An exposed patch of aromatic rings and amide side chains poses an awkward chemical problem. Covering the rings releases water, but burying an amide takes away hydrogen bonds that the binder must then replace. The target here, an SCP domain-containing protein from Mycobacterium, presented such a mixed surface, spread over helix, strand and loop.

Target sequence: MLLGAPAVASEEPDQPLLDLINQQRAQAQPPCAPLHQNLQLQAAADQHAHDLATNGWRDNHIGSDGSTPFQRIDATGYRWKAAAENQAQNYSDQAVVTWWMNSPGHQANMLNCRYTDAGTASVSNSDGIYAVAVFAAPG

The binder was an antibody Fv with a heavy chain (HC) and a light chain (LC).

Starting design: VH: EVTLKESGPALVKPTQTLTLTCTFSGFSLSNSDADLGWIRQPPGKALEWLANIYWFDQTLYNPSLKNRLTISKDTSKNQVVLTMTNMDPVDTATYYCAREGQSGIDVWGQGTMVTVSS VL: DIQMTQSPSSLSASVGDRVTITCLASEDIKNLLAWYQQKPGKAPKLLIYAALLLKSGVPSRFSGSGSGTDYTLTISSLQPEDFATYYCQQNKNGLITFGGGTKVEIK

Folding the sequences together gives this model.
Amino acid sequence: MLLGAPAVASEEPDQPLLDLINQQRAQAQPPCAPLHQNLQLQAAADQHAHDLATNGWRDNHIGSDGSTPFQRIDATGYRWKAAAENQAQNYSDQAVVTWWMNSPGHQANMLNCRYTDAGTASVSNSDGIYAVAVFAAPG
Amino acid sequence: EVTLKESGPALVKPTQTLTLTCTFSGFSLSNSDADLGWIRQPPGKALEWLANIYWFDQTLYNPSLKNRLTISKDTSKNQVVLTMTNMDPVDTATYYCAREGQSGIDVWGQGTMVTVSS
Amino acid sequence: DIQMTQSPSSLSASVGDRVTITCLASEDIKNLLAWYQQKPGKAPKLLIYAALLLKSGVPSRFSGSGSGTDYTLTISSLQPEDFATYYCQQNKNGLITFGGGTKVEIK
Repeated sequence: MLLGAPAVASEEPDQPLLDLINQQRAQAQPPCAPLHQNLQLQAAADQHAHDLATNGWRDNHIGSDGSTPFQRIDATGYRWKAAAENQAQNYSDQAVVTWWMNSPGHQANMLNCRYTDAGTASVSNSDGIYAVAVFAAPG
Repeated sequence: EVTLKESGPALVKPTQTLTLTCTFSGFSLSNSDADLGWIRQPPGKALEWLANIYWFDQTLYNPSLKNRLTISKDTSKNQVVLTMTNMDPVDTATYYCAREGQSGIDVWGQGTMVTVSS
Repeated sequence: DIQMTQSPSSLSASVGDRVTITCLASEDIKNLLAWYQQKPGKAPKLLIYAALLLKSGVPSRFSGSGSGTDYTLTISSLQPEDFATYYCQQNKNGLITFGGGTKVEIK
């Protein structure tokens, strides 16, 4: 008889940055539907967040390998008709979302109701956190 | 390397319209979430923000000056242009082009001094 | 329109002194605050962003603190190159305002 081990629950949500983004979308006028976690978009976000934390901050969204946000999404196999990326260096996910909501360009991406899918990442080093959010509408 | 360079007249008469141009290089407003704007500083006085323009064509203006200001961009020339109407001697200042990146205003031009007098 | 009240407007200090400069916002600015150093004839230089975070390349003797409406720039041991004018700046909702500045002069 095989007994399965009980699942170990996470002490916090796997995507606290996505949850914070969806709180802002729910409070928007008009409100947007919540973004659904997409594992391909998360892989793109993870790649870029780790790149920033390891290889240094770059504020033009270009990876250390020369990749654009769209090329990173394409590399995952996710097919999209609209996409965008936000990035930040800060001390917490909440501080990131607060800054994005007070930056008109970043706010426009977060509150764009045409996006339905997202992937997020926050990677820490001694300088703080490096956060990336990738937003998309499937093609 | 990111650079910003202001150009425009050093002397303007009262009531005239000031036009300042910022020529930038080392980044693009069409594939970056950095913003460009203008900040001025009268001699011996504090910094005063004037206007920003964003990569998605939104503009924001200092509310106390918004009726006198227009900011626009020409991405084919890597330029941002500020127009300020009805200049007065109190508008005498150094005018800076500035880029607000992720971490605050991280790139400033050298500034251009504009004197308003008869 | 968010008013930033910076104090003091000037101070005299000696090399090695601890210097504290404060900014008071007219409303909660959610740590959306930066500090700049400006030397005569030069453009300002960013020191601190997000109220607390040191810009890369800025000496660790500079630090930022505060929250809500009250923010502080501290220079733990003043150096000769630190004699300058310092400005705070908020960027809530994209409508930027600066404090009035603090001139730090040699005693």

All structures and binding effects described here were computed, and none was tested by experiment. Residues are numbered sequentially along each chain, rather than by an antibody convention. Each mutant was made from the running best and compared with it.

The first mutant changed L to A at LC position 53, in CDR-L2. The starting design could not be placed reliably on the target, so the leucine's partners were unknown. This mutant ranked lower and was set aside. Its placement was also uncertain, leaving no contacts to explain the cost of the shorter side chain.

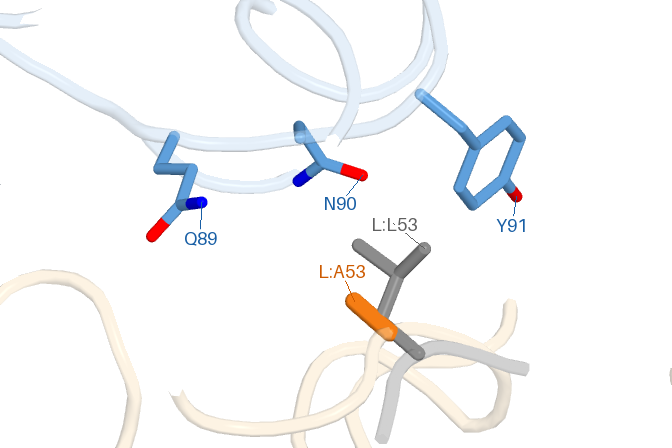
L to A at LC position 53, with the old side chain in gray, the new one in orange, and target Q89, N90 and Y91 in blue. These views use one predicted model apiece and draw its polar contacts as dashes; the text follows the consensus of the predictions, so the two can differ.

Next came N to S at LC position 91, in CDR-L3, again with no dependable picture of what the old residue touched. Predicted affinity increased greatly, and this mutant became the running best. The complex now had a defined arrangement, in which the serine only grazed target N102. So slight a contact hardly explained the gain, although the smaller residue may have relieved crowding or let the loop settle.

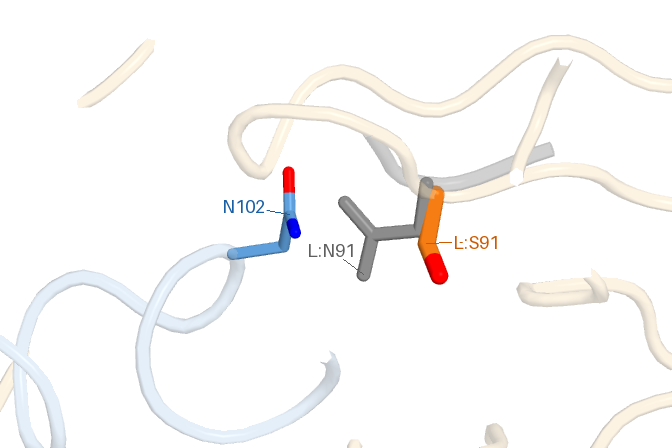
N to S at LC position 91, shown with target N102.

A double mutant combined Y to A at LC position 49, in the framework, with G to S at LC position 94, in CDR-L3. The tyrosine had hydrogen-bonded to target Q89, and the glycine's backbone to the backbone of target N102. The pair scored below the running best. LC A49 made no lasting contact, while LC S94 bonded to the target N102 backbone and leaned against target P104. LC L53 also shifted from target N90 and Y91 to Q89. Either the missing ring or the added side chain could have been responsible.

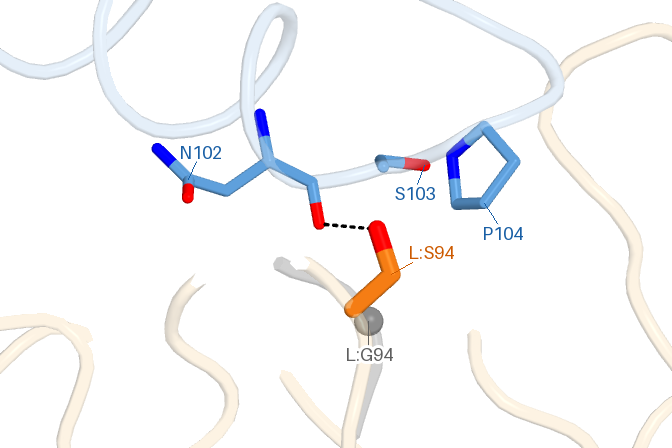
G to S at LC position 94, shown with target N102, S103 and P104.

In CDR-H3, S to P at HC position 103 replaced a serine that had only brushed target W99. The mutant was predicted to bind better and was carried forward. The proline rested against target W99, and HC E100 took over from HC Q102 in contacting that residue. LC A50 also met target Y91. Proline offers a compact nonpolar ring that pairs well with tryptophan, and it restricts the backbone, so both fit and loop stiffening may have contributed.

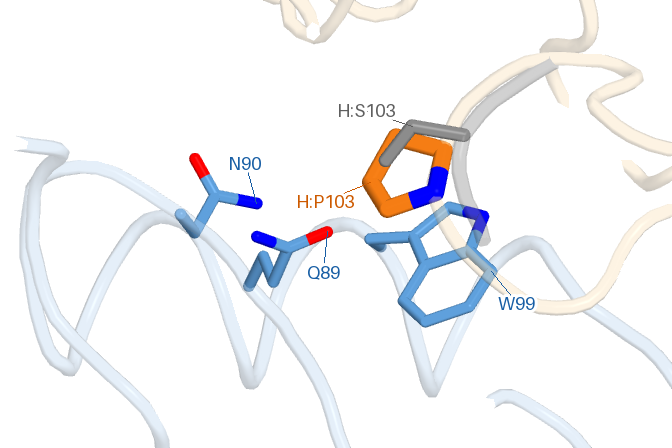
S to P at HC position 103, shown with target Q89, N90 and W99.

The substitution L to Y at LC position 32, in CDR-L1, altered a leucine nestled among target T98, W99 and N102. It was expected to reduce affinity sharply and was not kept. The antibody could no longer be positioned with confidence. A plausible reading is that the space against this helix accommodated leucine but not a longer, rigid aromatic group.

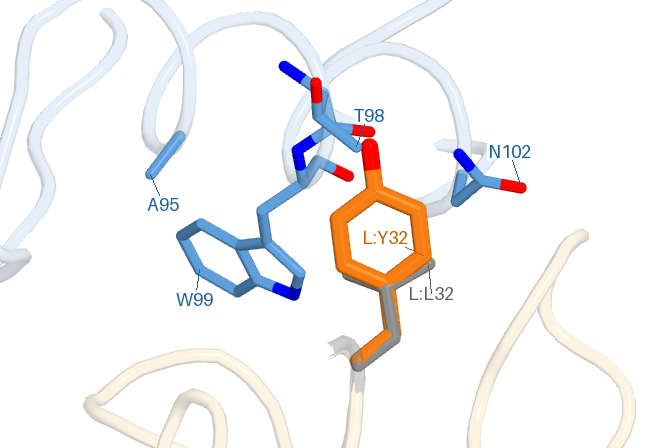
L to Y at LC position 32, with the mutant laid onto the earlier design's pose beside target A95, T98, W99 and N102.

With P to Y at HC position 103, the proline lying against target W99 gave way to an aromatic residue. This mutant ranked far lower, so proline stayed. The tyrosine contacted target Q89 instead, and HC Q102 returned to W99. The contacts of HC E100 with target W99 and LC A50 with target Y91 disappeared, as did a hydrogen bond from HC W55 to the target G105 backbone. Extra bulk, or the loss of proline's constraint, apparently disturbed the interface well beyond this position.

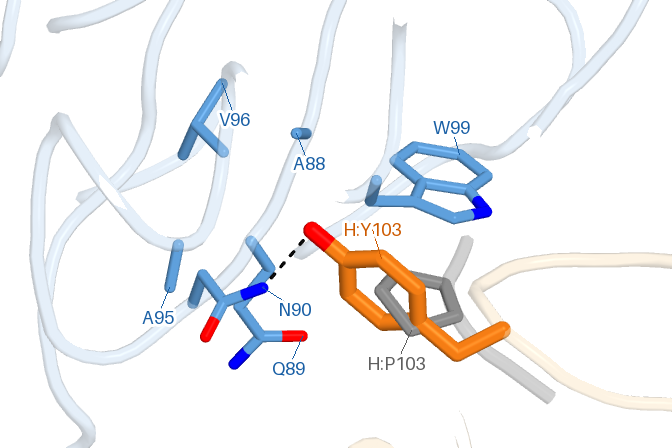
P to Y at HC position 103, shown with target residues including Q89, N90 and W99.

Nearby, E to Y at HC position 100 exchanged another neighbor of target W99. Predicted affinity decreased steeply. The antibody adopted a different pose, with the tyrosine against target P104. That move suggested that the ring was hard to accommodate in the earlier arrangement, though it also prevented tracing the loss to any one contact.

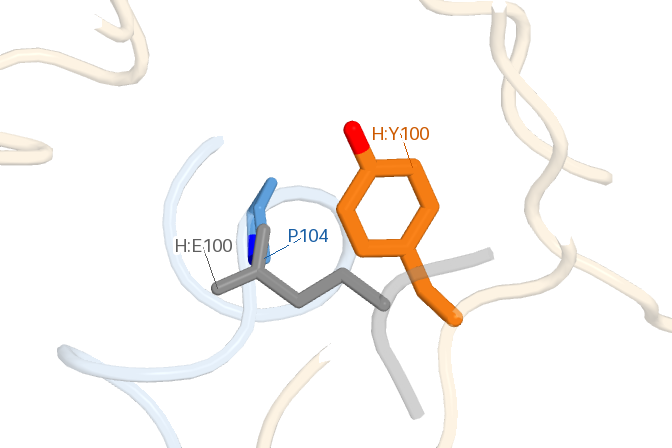
E to Y at HC position 100, with the old binder laid onto the new pose beside target P104.

The substitution L to I at LC position 53 swapped a leucine touching target N90 and Y91 for its isomer. The mutant was predicted to bind worse, and leucine was retained. Isoleucine reached the same residues, but LC A50 lost its contact with target Y91. Branching closer to the backbone may have changed how CDR-L2 sat on the surface.

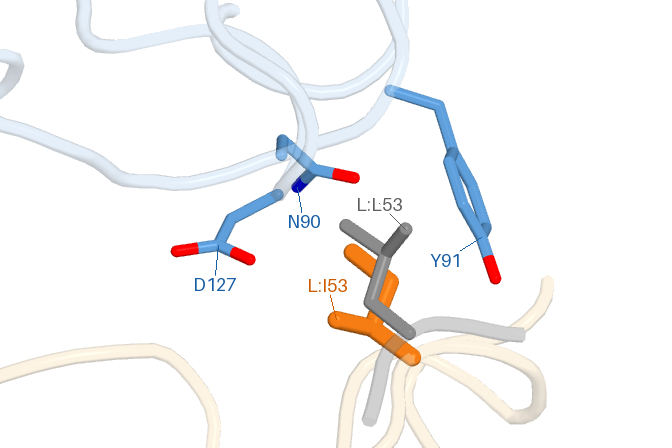
L to I at LC position 53, shown with target N90, Y91 and D127.

Another mutant paired F to N at HC position 56, in CDR-H2, with A to S at LC position 50, in CDR-L2. The phenylalanine had lain against target A108, and the alanine against target Y91. The combination scored above the running best and replaced it. LC S50 kept the Y91 contact and added a hydrogen bond to target N90, while HC N56 only skimmed target G105 and A108. Elsewhere, HC L60 met target P104, and HC Q102 settled against target Q89 and hydrogen-bonded to it. The added polar pairing may have helped, but neither substitution was tested alone.

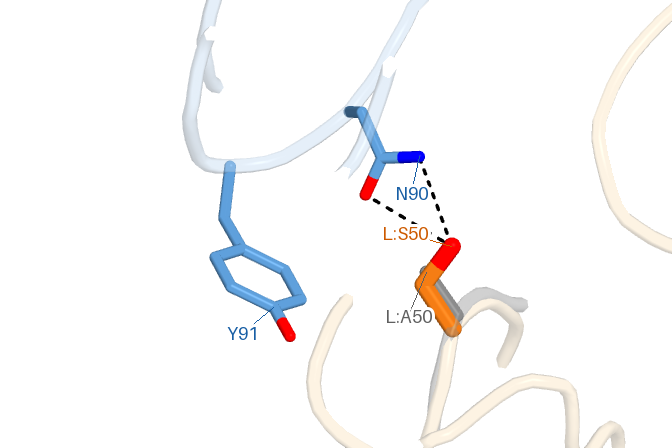
A to S at LC position 50, shown with target N90 and Y91.

In CDR-H2, Y to F at HC position 54 removed the hydroxyl from a ring covering target P104 and G105. Predicted affinity was essentially unchanged, and the running best kept its tyrosine. Phenylalanine covered the same residues, implying that the ring did the work and the hydroxyl added little.

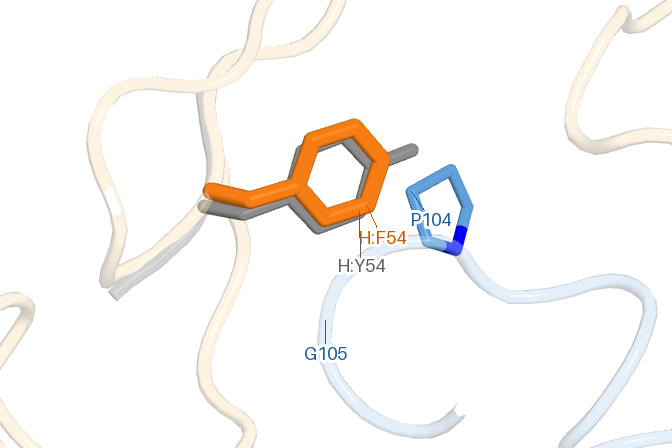
Y to F at HC position 54, shown with target P104 and G105.

Two leucines were then changed together, by L to S at LC position 32 and L to V at LC position 53. The former had contacted target T98, W99 and N102, and the latter target N90 and Y91. This mutant scored far below the running best. LC S32 hydrogen-bonded to target N102 without the leucine's broad contact, and LC V53 reached only target Y91. HC E100 gained a hydrogen bond to target W99, but HC Q102 let go of target Q89, and LC K30 of target T98. The new bonds probably could not repay the lost packing, although each substitution's share was unresolved.

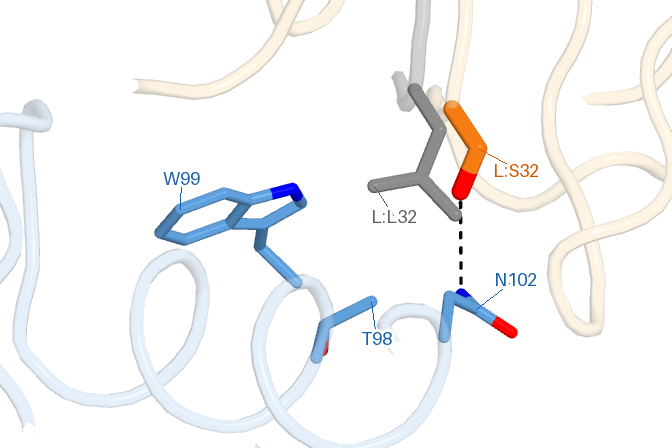
L to S at LC position 32, shown with target T98, W99 and N102.

The substitution S to N at LC position 50 lengthened a residue that hydrogen-bonded to target N90 and touched target Y91. It was expected to reduce affinity, so serine remained. Asparagine still bonded to N90, but lay against that residue instead of Y91. Target Q89 also traded its hydrogen bond with HC Q102 for one with LC Y49. Serine may have been the right size to serve the target's amide and ring at once.

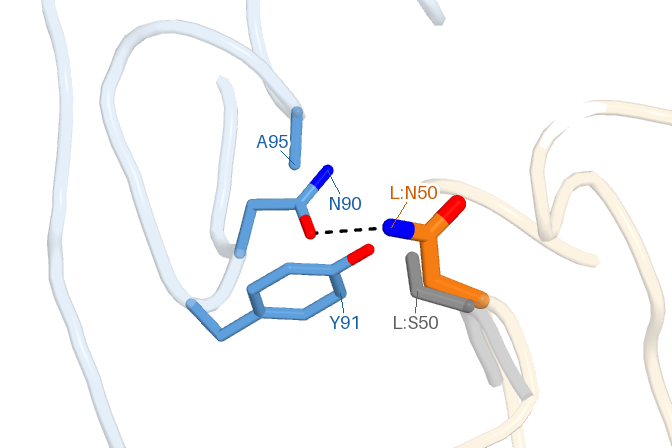
S to N at LC position 50, shown with target N90, Y91 and A95.

In CDR-L3, N to G at LC position 93 removed the side chain of a residue whose backbone hydrogen-bonded to target N102. The mutant ranked about level with the running best and was not adopted. Glycine made the same bond, which suggested that the asparagine side chain was dispensable.

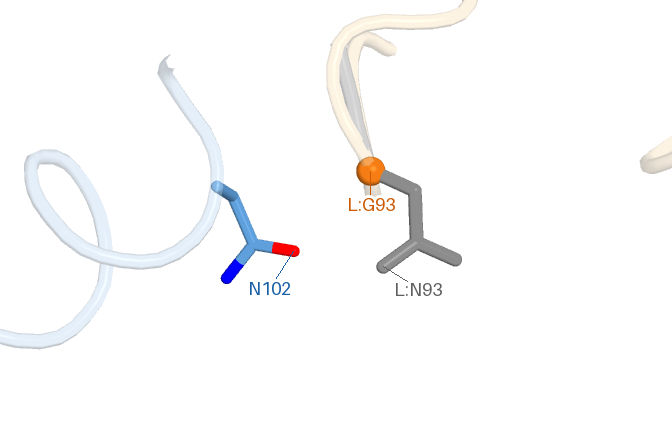
N to G at LC position 93, shown with target N102.

In CDR-H3, G to H at HC position 101 added a ring where glycine had made only glancing contact with target W57, D59 and W99. The mutant was predicted to bind about as well, and glycine stayed. Histidine pressed against target W57, D59 and H61 and hydrogen-bonded to target Q87, while HC Q102 lost its hold on target Q89. The gains and losses may simply have canceled.

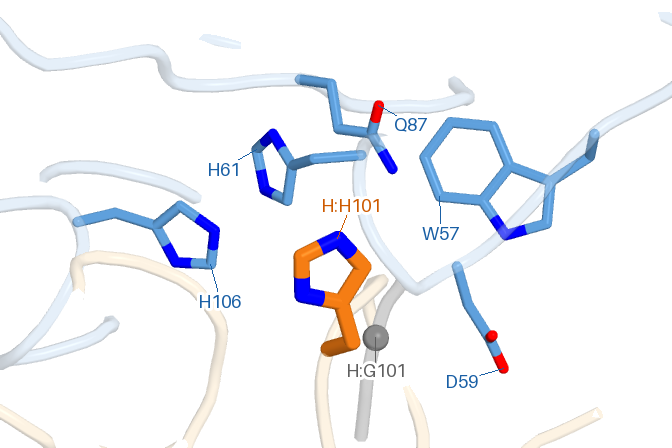
G to H at HC position 101, shown with target W57, D59, H61, Q87 and H106.

The substitution G to A at LC position 94 put a methyl group on the glycine that bonded, backbone to backbone, with target N102. This mutant was predicted to bind far worse. Alanine touched target P104, but the hydrogen bond was gone, along with the contacts of HC L60 with target P104, HC Q102 with target Q89, and LC L52 with target Y91. Glycine probably allowed a close approach or backbone shape that side chains hindered. The earlier serine mutant had kept a bond to target N102, perhaps softening its loss, though its second substitution clouded the comparison.

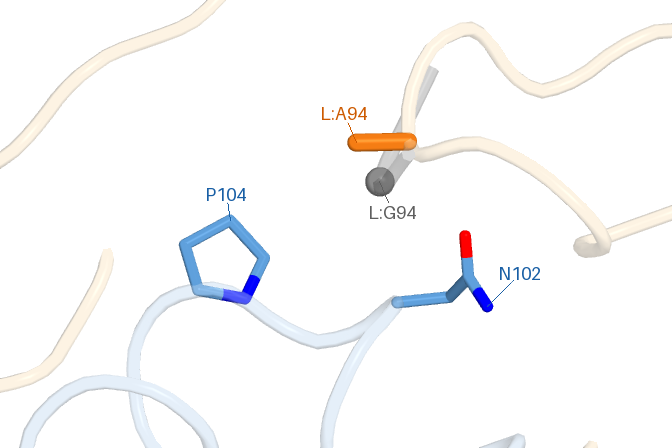
G to A at LC position 94, shown with target N102 and P104.

With Q to D at HC position 102, a shorter, charged residue replaced the CDR-H3 glutamine that lay against target W57 and Q89 and hydrogen-bonded to the latter. Predicted affinity hardly moved, and glutamine was retained. Aspartate contacted target W57 and Q87, hydrogen-bonded to target Q87 and H106, and paired its backbone with that of target Q89. One polar network apparently served about as well as the other, perhaps because removing water from a carboxylate offset the new bonds.

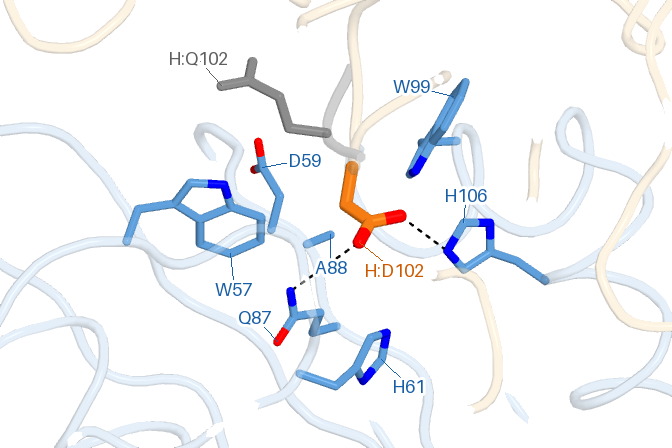
Q to D at HC position 102, shown with target residues including W57, Q87 and H106.

The best design overall carried N to S at LC position 91, S to P at HC position 103, F to N at HC position 56 and A to S at LC position 50. It ranked far higher than the start, and its interface was modeled with confidence.

Final design: VH: EVTLKESGPALVKPTQTLTLTCTFSGFSLSNSDADLGWIRQPPGKALEWLANIYWNDQTLYNPSLKNRLTISKDTSKNQVVLTMTNMDPVDTATYYCAREGQPGIDVWGQGTMVTVSS VL: DIQMTQSPSSLSASVGDRVTITCLASEDIKNLLAWYQQKPGKAPKLLIYSALLLKSGVPSRFSGSGSGTDYTLTISSLQPEDFATYYCQQSKNGLITFGGGTKVEIK

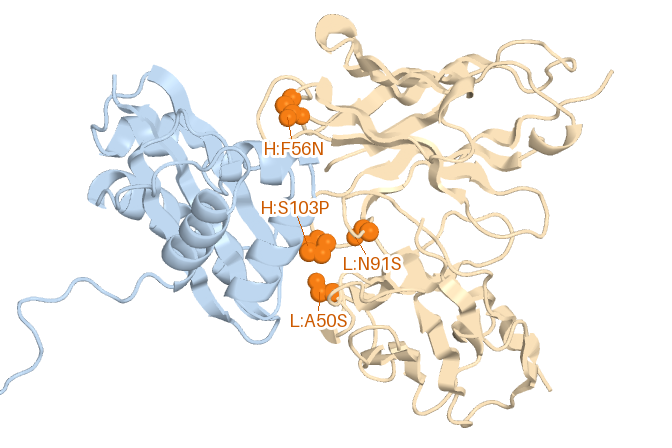
The final complex, with the target in pale blue, the binder in pale orange, and side chains that differ from the start as orange spheres.

For this target, the predictions favored compact nonpolar residues around target W99, namely leucine at LC 32 and proline at HC 103, with glutamate retained at HC 100. Near target N102 they favored small residues, serine at LC 91 and glycine at LC 94, with the CDR-L3 backbone supplying hydrogen bonds. Target N90 and Y91 were best matched by a small hydroxyl at LC 50 and leucine at LC 53, while either tyrosine or phenylalanine at HC 54 covered target P104 and G105. Asparagine at HC 56 was supported only alongside LC S50. The model also showed HC W55 bonding to the target G105 backbone and HC R99 forming a salt bridge with target D59, which lay close to the like-charged HC D106, but none of those positions was varied.

LC 93, HC 101 and HC 102 tolerated the substitutions tried without a predicted gain. The predictions argued against tyrosine at LC 32, HC 100 or HC 103, a side chain at LC 94, asparagine at LC 50, and shortening or rebranching the leucine at LC 53.